A phenylalanine in a surface loop is the most distinctive residue of this site on the bacterial toxin 50 domain-containing protein of Mobiluncus mulieris. The binder is a nanobody, numbered sequentially along its chain. None of these designs has been made or assayed, so structures and outcomes alike are computed.

Target sequence: MSKPRSNLYDYDKKEPREVRGFTTAVHYGKQIKHMPGKKGYDPSKSPVTLDIVEIQRLIDRKAGTGKWCKPNKEVIDFRQIIGFFKDDSGIFALPTTRATIHYSKTGCHLVPAAPKE

Starting nanobody: QVQLQESGGGLVQPGGSLRLSCAASGFPINKYIMGWVRQAPGEGREWVSAISSDGDSTYYADSVKGRFTIARDNVKNTLYLLMDSLKSDDTAVYYCARAGRDRDNPDRGKIYWGQGTQVTVSS

The two are predicted to dock like this:
């Protein structure tokens, strides 16, 4: 398999695997919108509290094992706190072990999902 | 149609107790994060408590920890907030909320609110 064309994190020791034709390589630009302390962080979004290496490791292990809610979105319980779920109004900010993997042709990223299904 | 109907509010003295109820219809409460939100006069809304869809996790704002208990009855499709050791600062309209996820978009949470029930704590 040829290398993905993601401009983000390069796991150069191994070819990233694919799930449903999507790369599992993390898209740095999309992911940092959810990461407090990063230059591109959007505080209206649900924050992920892991670093990029940890995010990639979790995706490597669990991608493809979850429940698909859209053709390019998969929900997984990572069984560790990955961040905080924020509702659309921003009133709730609840710790969660669940996240959706958002796949695209140029990479994927985690978005915290509501705790428990 | 999603509907949430709160009841059980009223006037109570400091140190007193109340139990709020929220009857839900149009959806099963055990498939969503449910919670309580309050709004004091002249202030914005603040979350008070939440319970996960499976009921195993409960969450409380720091201001109410140890005094308030969230609970639910899946058979009656009803959410509760048990409030003890009430203080004047707890005076607010309390809203039942479905804070949980859309089944098709689990990383989004559209809030649905009830009409609210007034809790007044005064001597």
């Amino acid at each position: 398999m040829s290398k993905p064309r993601s401009n983000l994190y390069d796991y150069d020791k191994k070819e990233p695997r694919e799930v449903r034709g999507f790369t599992t390589a993390v898209h740095y630009g999309k992911q940092i919108k959810h990461m407090p302390g990063k230059k591109g962080y959007d505080p209206s979004k649900s924050p992920v509290t892991l670093d990029i290496v940890e995010i990639q490791r979790l995706i490597d292990r669990k991608a493809g094992t979850g429940k698909w809610c859209k053709p390019n979105k998969e929900v997984i319980d990572f069984r560790q706190i990955i961040g905080f779920f924020k509702d659309d109004s921003g009133i709730f900010a609840l710790p969660t072990t669940r996240a959706t993997i958002h796949y695209s042709k140029t990479g994927c990223h985690l978005v915290p999902a509501a705790p428990k299904e | 149609q999603v509907q949430l109907q709160e009841s059980g509010g009223g006037l109570v003295q400091p140190g007193g107790s109340l139990r709020l109820s929220c009857a839900a219809s149009g959806f099963p409460i055990n498939k969503y994060i449910m919670g309580w939100v309050r709004q004091a006069p002249g202030e914005g809304r603040e979350w008070v408590s939440a319970i996960s869809s499976d009921g195993d996790s409960t969450y409380y704002a720091d201001s109410v920890k140890g005094r308030f208990t969230i609970a639910r009855d899946n058979v009656k499709n009803t959410l509760y907030l048990l409030m003890d050791s009430l203080k004047s600062d707890d005076t607010a309209v309390y809203y039942c909320a479905r804070a949980g996820r859309d089944r098709d978009n689990p990383d989004r949470g559209k809030i649905y609110w009830g009409q609210g029930t007034q809790v007044t704590v005064s001597s």

That phenylalanine, target F92, initially lies against nanobody V37, W47 and I111, while CDR3 reaches across to target D88, H102 and A114. Each design is built on the best so far, called the template. Residues belong to the binder unless marked as the target's.

## Design 1: positions 52, 53 and 109

S52->M/S53->K/G109->M is expected to hurt. The serines contribute little contact, whereas the G109 backbone hydrogen-bonds to that of target D88. The variant cannot be placed reliably, perhaps because a side chain at 109 restricts a conformation open to glycine.

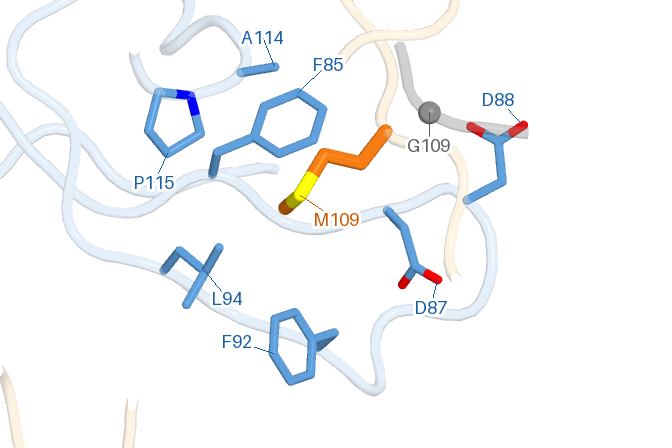
G109->M is shown near target D87 and D88, with the old side chain gray, the new one orange and target residues blue. The close-ups each come from a single predicted structure, whose polar contacts are dashed; the discussion ignores those that don't recur across predictions.

## Design 2: positions 104 and 111

D104->R/I111->V gives a better predicted binder and becomes the template. The shorter valine keeps target D87 but releases target F92, which A97 now meets. V37 also gains target I91, and Y59 gains target P115. The arginine sits near target K70, a like charge, so the gain plausibly comes from repacking, although neither edit is tested alone.

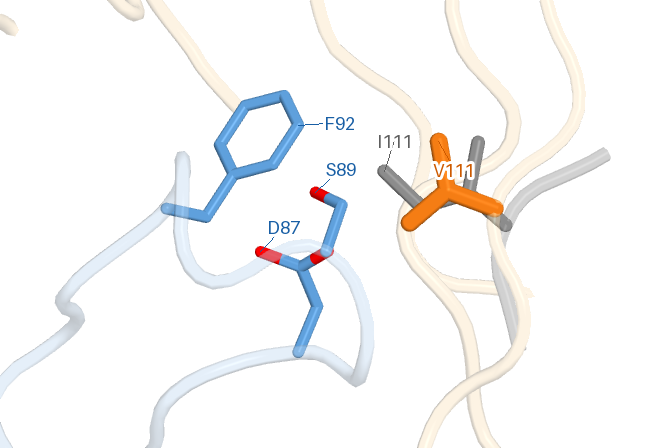
I111->V is shown beside target D87, S89 and F92.

## Design 3: positions 33, 106 and 107

With I33->V/P106->R/D107->G, predicted binding is greatly reduced. In the template, I33 rests on target L94 and P115, P106 lies against target C69 and V75, and D107 hydrogen-bonds to target T100 and H102. No dependable pose emerges. Losing both the rigid proline and the carboxylate probably unseats CDR3.

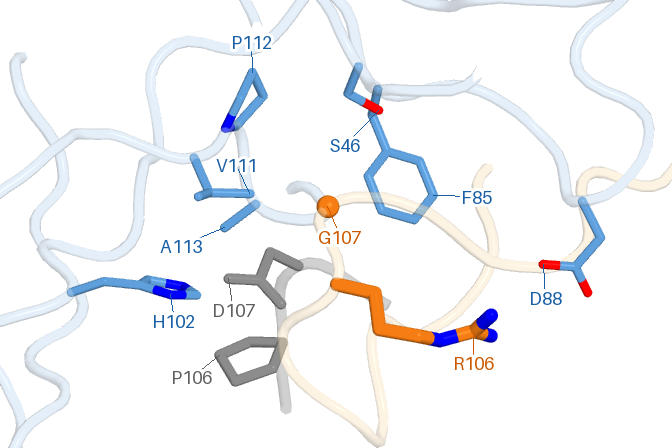
D107->G and P106->R are shown with target H102, V111 and A113.

## Design 4: positions 53, 99 and 103

S53->G/A99->I/R103->P outperforms the template by a wide margin in silico, and all three edits are carried forward. Where alanine reaches only target F92, isoleucine spans target F85 and F92, and binder V111 regains the latter. G53 largely gives up target E117, and position 103 still only grazes target C69. Better nonpolar filling between the aromatic rings is a likely explanation, though proline may also stiffen CDR3.

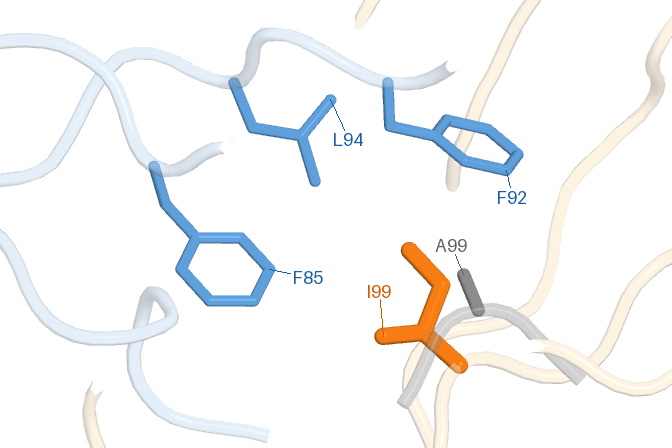
A99->I is shown among target F85, F92 and L94.

## Design 5: positions 53, 101 and 106

G53->L/R101->Y/P106->A is predicted to be strongly deleterious. The nanobody adopts another pose, in which Y101 meets target F85, L94 and A114 instead of target E117, and L53 finds no lasting partner. A106 loses both the proline's packing and its backbone hydrogen bond to target A114. The new aromatic contacts apparently fail to compensate.

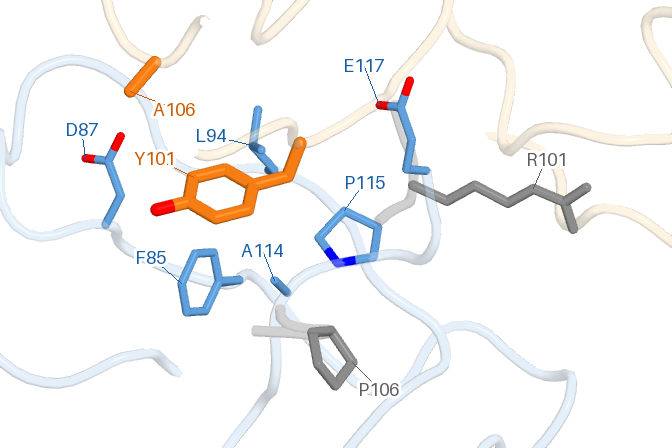
P106->A and R101->Y are shown near target F85, L94 and A114, with the old binder superposed on the new pose.

## Design 6: positions 33, 99 and 105

I33->P/I99->V/N105->P yields a much poorer predicted binder, with no convincing placement. Valine shortens the side chain that spans target F85 and F92, and the prolines replace residues that touch target P115 and hydrogen-bond to target K70. Proline could also distort either loop, so the cause remains unresolved.

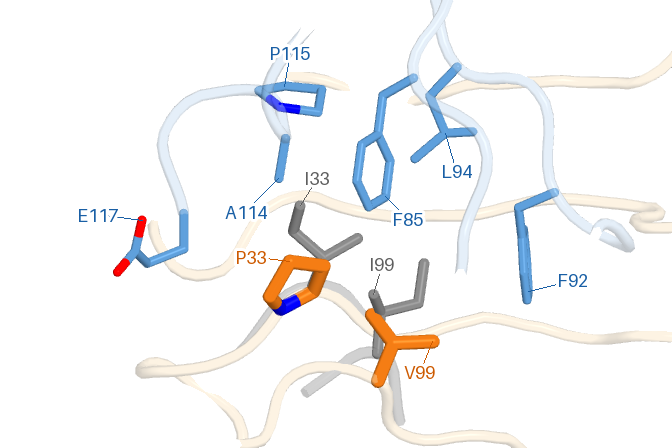
I99->V and I33->P are overlaid on the earlier pose near target F85, F92 and P115.

## Design 7: positions 31, 53 and 110

K31->H/G53->R/K110->Y underperforms badly in silico. In an altered pose, R53 lies against target E117, H31 skims that glutamate as the lysine does, and position 110 trades a faint contact with target D88 for one with target L94. Such marginal contacts do not explain so large a loss.

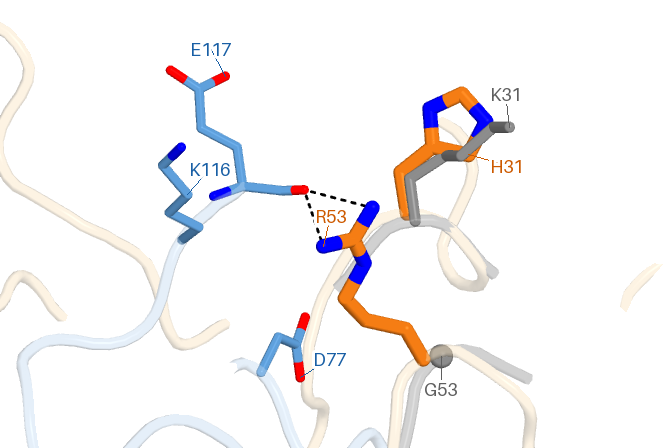
G53->R and K31->H are shown near target K116 and E117, with the old binder superposed on the new pose.

## Design 8: positions 33 and 111

Predicted binding is reduced by I33->L/V111->M. Leucine shifts the CDR1 contact from target P115 to target L94, while methionine keeps the valine's partners, target D87 and F92. Both edits preserve hydrophobicity, which suggests that shape or size matters at one or both positions.

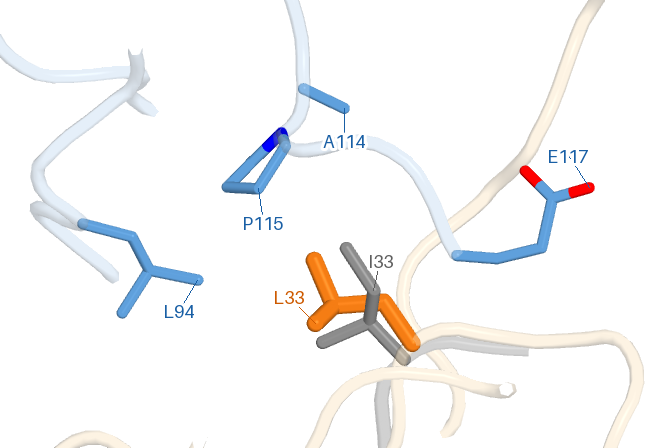
I33->L is shown beside target L94 and P115.

## Design 9: positions 105 and 108

N105->W/R108->Y is expected to hurt severely. The edits remove the asparagine that hydrogen-bonds to target K70 and the arginine that forms a salt bridge with target D88, and no trustworthy complex results. Bulky, uncharged rings seem ill suited to these charged partners.

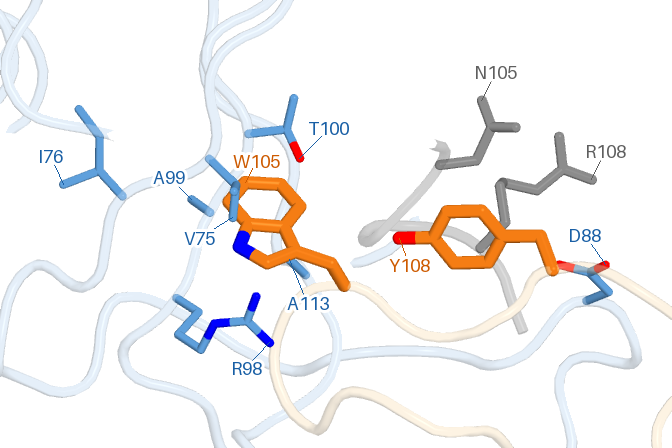
R108->Y and N105->W are overlaid on the earlier pose near target V75, D88 and R98.

## Design 10: positions 35, 59 and 108

G35->A/Y59->R/R108->Y is a far poorer predicted binder whose pose is uncertain. The arginine paired with target D88 is again removed. In addition, a charged chain replaces the tyrosine ring covering target L94, P95 and P115, and alanine adds bulk near target F92. Any of these could contribute.

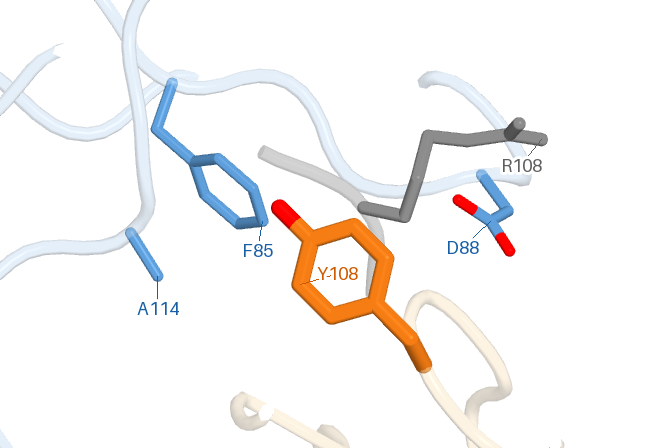
R108->Y is overlaid on the earlier pose near target F85, D88 and A114.

## Design 11: positions 35, 101 and 111

For G35->I/R101->H/V111->L, predicted binding is sharply reduced. I35 now touches target F92, but V37 and A97 lose that ring, and Y59 loses target P115. L111 keeps its partners. H101 lets go of target E117, which now lies near the like charge of D54. The added bulk may displace the phenylalanine from its seat.

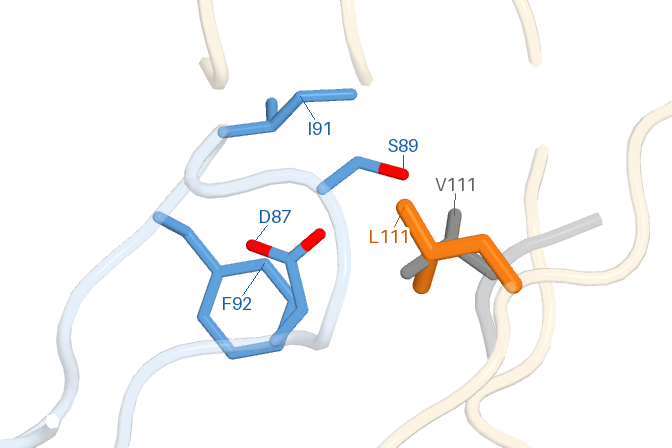
V111->L is shown with target D87, I91 and F92.

## Design 12: positions 106, 107 and 109

P106->R/D107->N/G109->A is predicted to be highly deleterious. The pose changes, leaving R106 without a stable contact and N107 without the hydrogen bonds to target T100 and H102. A109 meets target L94 instead of bonding to target D88. As in Designs 3 and 5, this stretch of CDR3 appears to set the nanobody's orientation.

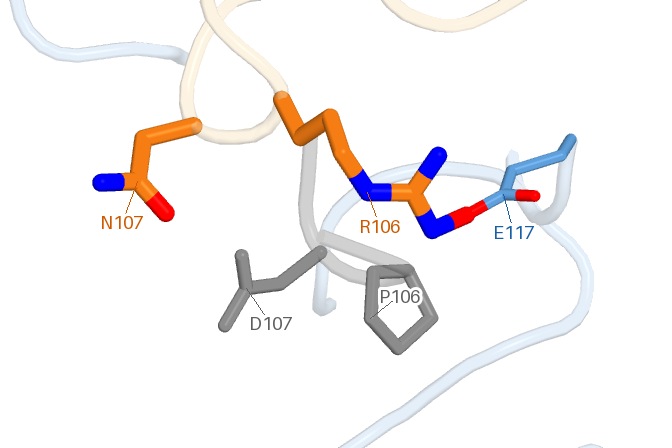
D107->N and P106->R are shown with target E117, with the old binder superposed on the new pose.

## Design 13: positions 103 and 110

P103->Y/K110->R leaves predicted binding essentially unchanged, and the template stands. Old and new residues alike only brush the surface, near target C69 and D88 respectively, with Y103 also skimming target E117. This tolerance suggests that proline is not the main source of the gain in Design 4.

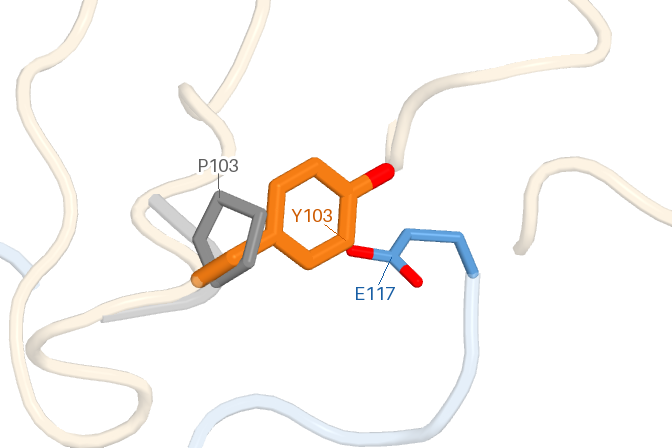
P103->Y is shown with target E117.

## Design 14: positions 35, 53 and 97

In silico, G35->F/G53->K/A97->F greatly underperforms the template and finds no reliable pose. G35 and A97 both border target F92, so the new rings probably crowd the space it occupies. The effect of the lysine, at a position near target E117, cannot be separated.

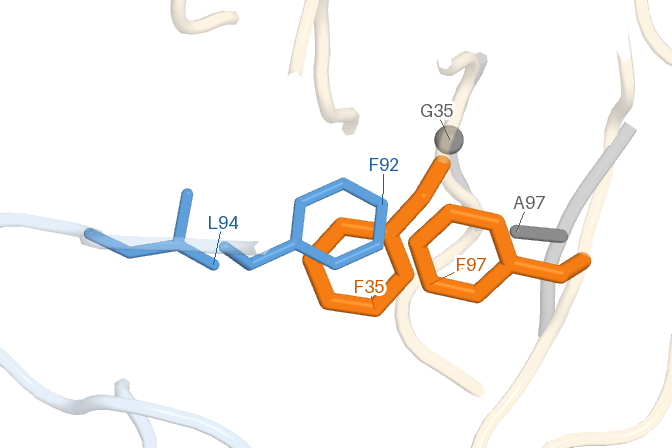
A97->F and G35->F are overlaid on the earlier pose beside target F92 and L94.

## Design 15: positions 35, 52 and 59

G35->E/S52->N/Y59->W is expected to hurt greatly, and its placement is unresolved. Glutamate would bring a charge beside target F92, and tryptophan may be too large for the patch around target P95. S52 has only glancing contact with target K116 and E117, making its edit a less obvious cause.

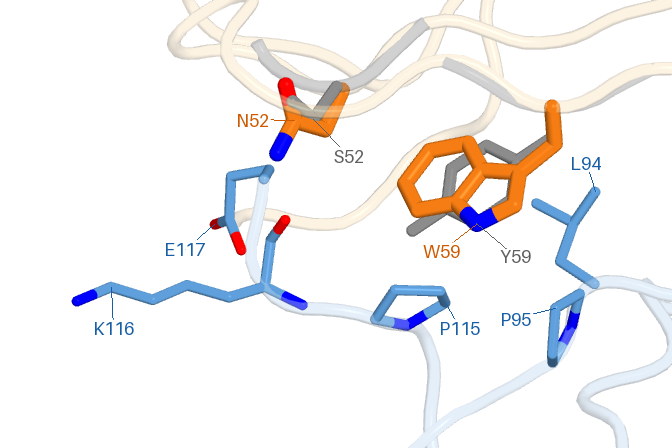
Y59->W and S52->N are overlaid on the earlier pose near target P95, P115 and K116.

## Design 16: positions 32 and 59

Y32->N/Y59->F is predicted to be roughly neutral and is not retained. Phenylalanine covers target L94, P95 and P115 just as tyrosine does, implying that the ring matters more than the hydroxyl. N32 scarcely reaches target E117, and A50 gains contact with target F92 without evident benefit.

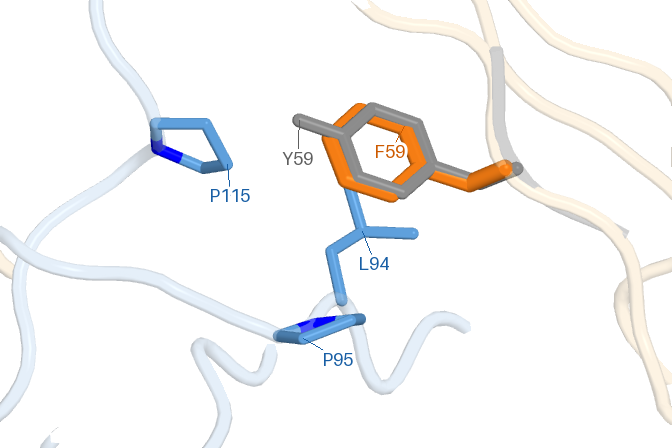
Y59->F is shown against target L94, P95 and P115.

## What the target favors

Design 4 is the best overall and a far better predicted binder than the start. It carries S53->G/A99->I/R103->P/D104->R/I111->V.

Final nanobody: QVQLQESGGGLVQPGGSLRLSCAASGFPINKYIMGWVRQAPGEGREWVSAISGDGDSTYYADSVKGRFTIARDNVKNTLYLLMDSLKSDDTAVYYCARIGRDPRNPDRGKVYWGQGTQVTVSS

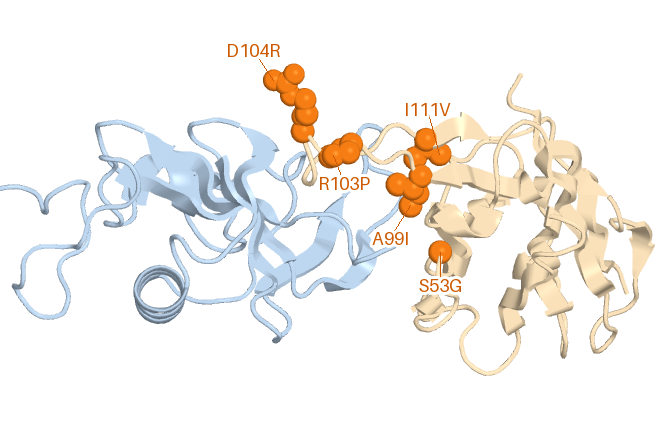
The whole final complex is shown with the target pale blue, the binder pale orange and side chains that differ from the start as orange spheres.

The predictions favor a nonpolar cradle for target F92, formed by binder V37, W47, A97, I99 and V111, with I99 also reaching target F85. They favor keeping glycine at 35, alanine at 97, isoleucine at 33 and a compact valine at 111. Either tyrosine or phenylalanine at 59 suits target L94, P95 and P115.

In CDR3, the favored arrangement pairs N105 with target K70, P106 with target C69, V75 and A114, D107 with target T100 and H102, and both R108 and the G109 backbone with target D88. Positions 32, 103 and 110 appear tolerant. Because edits always come in groups, these individual preferences are inferences. Together, the predictions argue against adding bulk or charge at 35, enlarging 97 or 111, and replacing residues 105 to 109.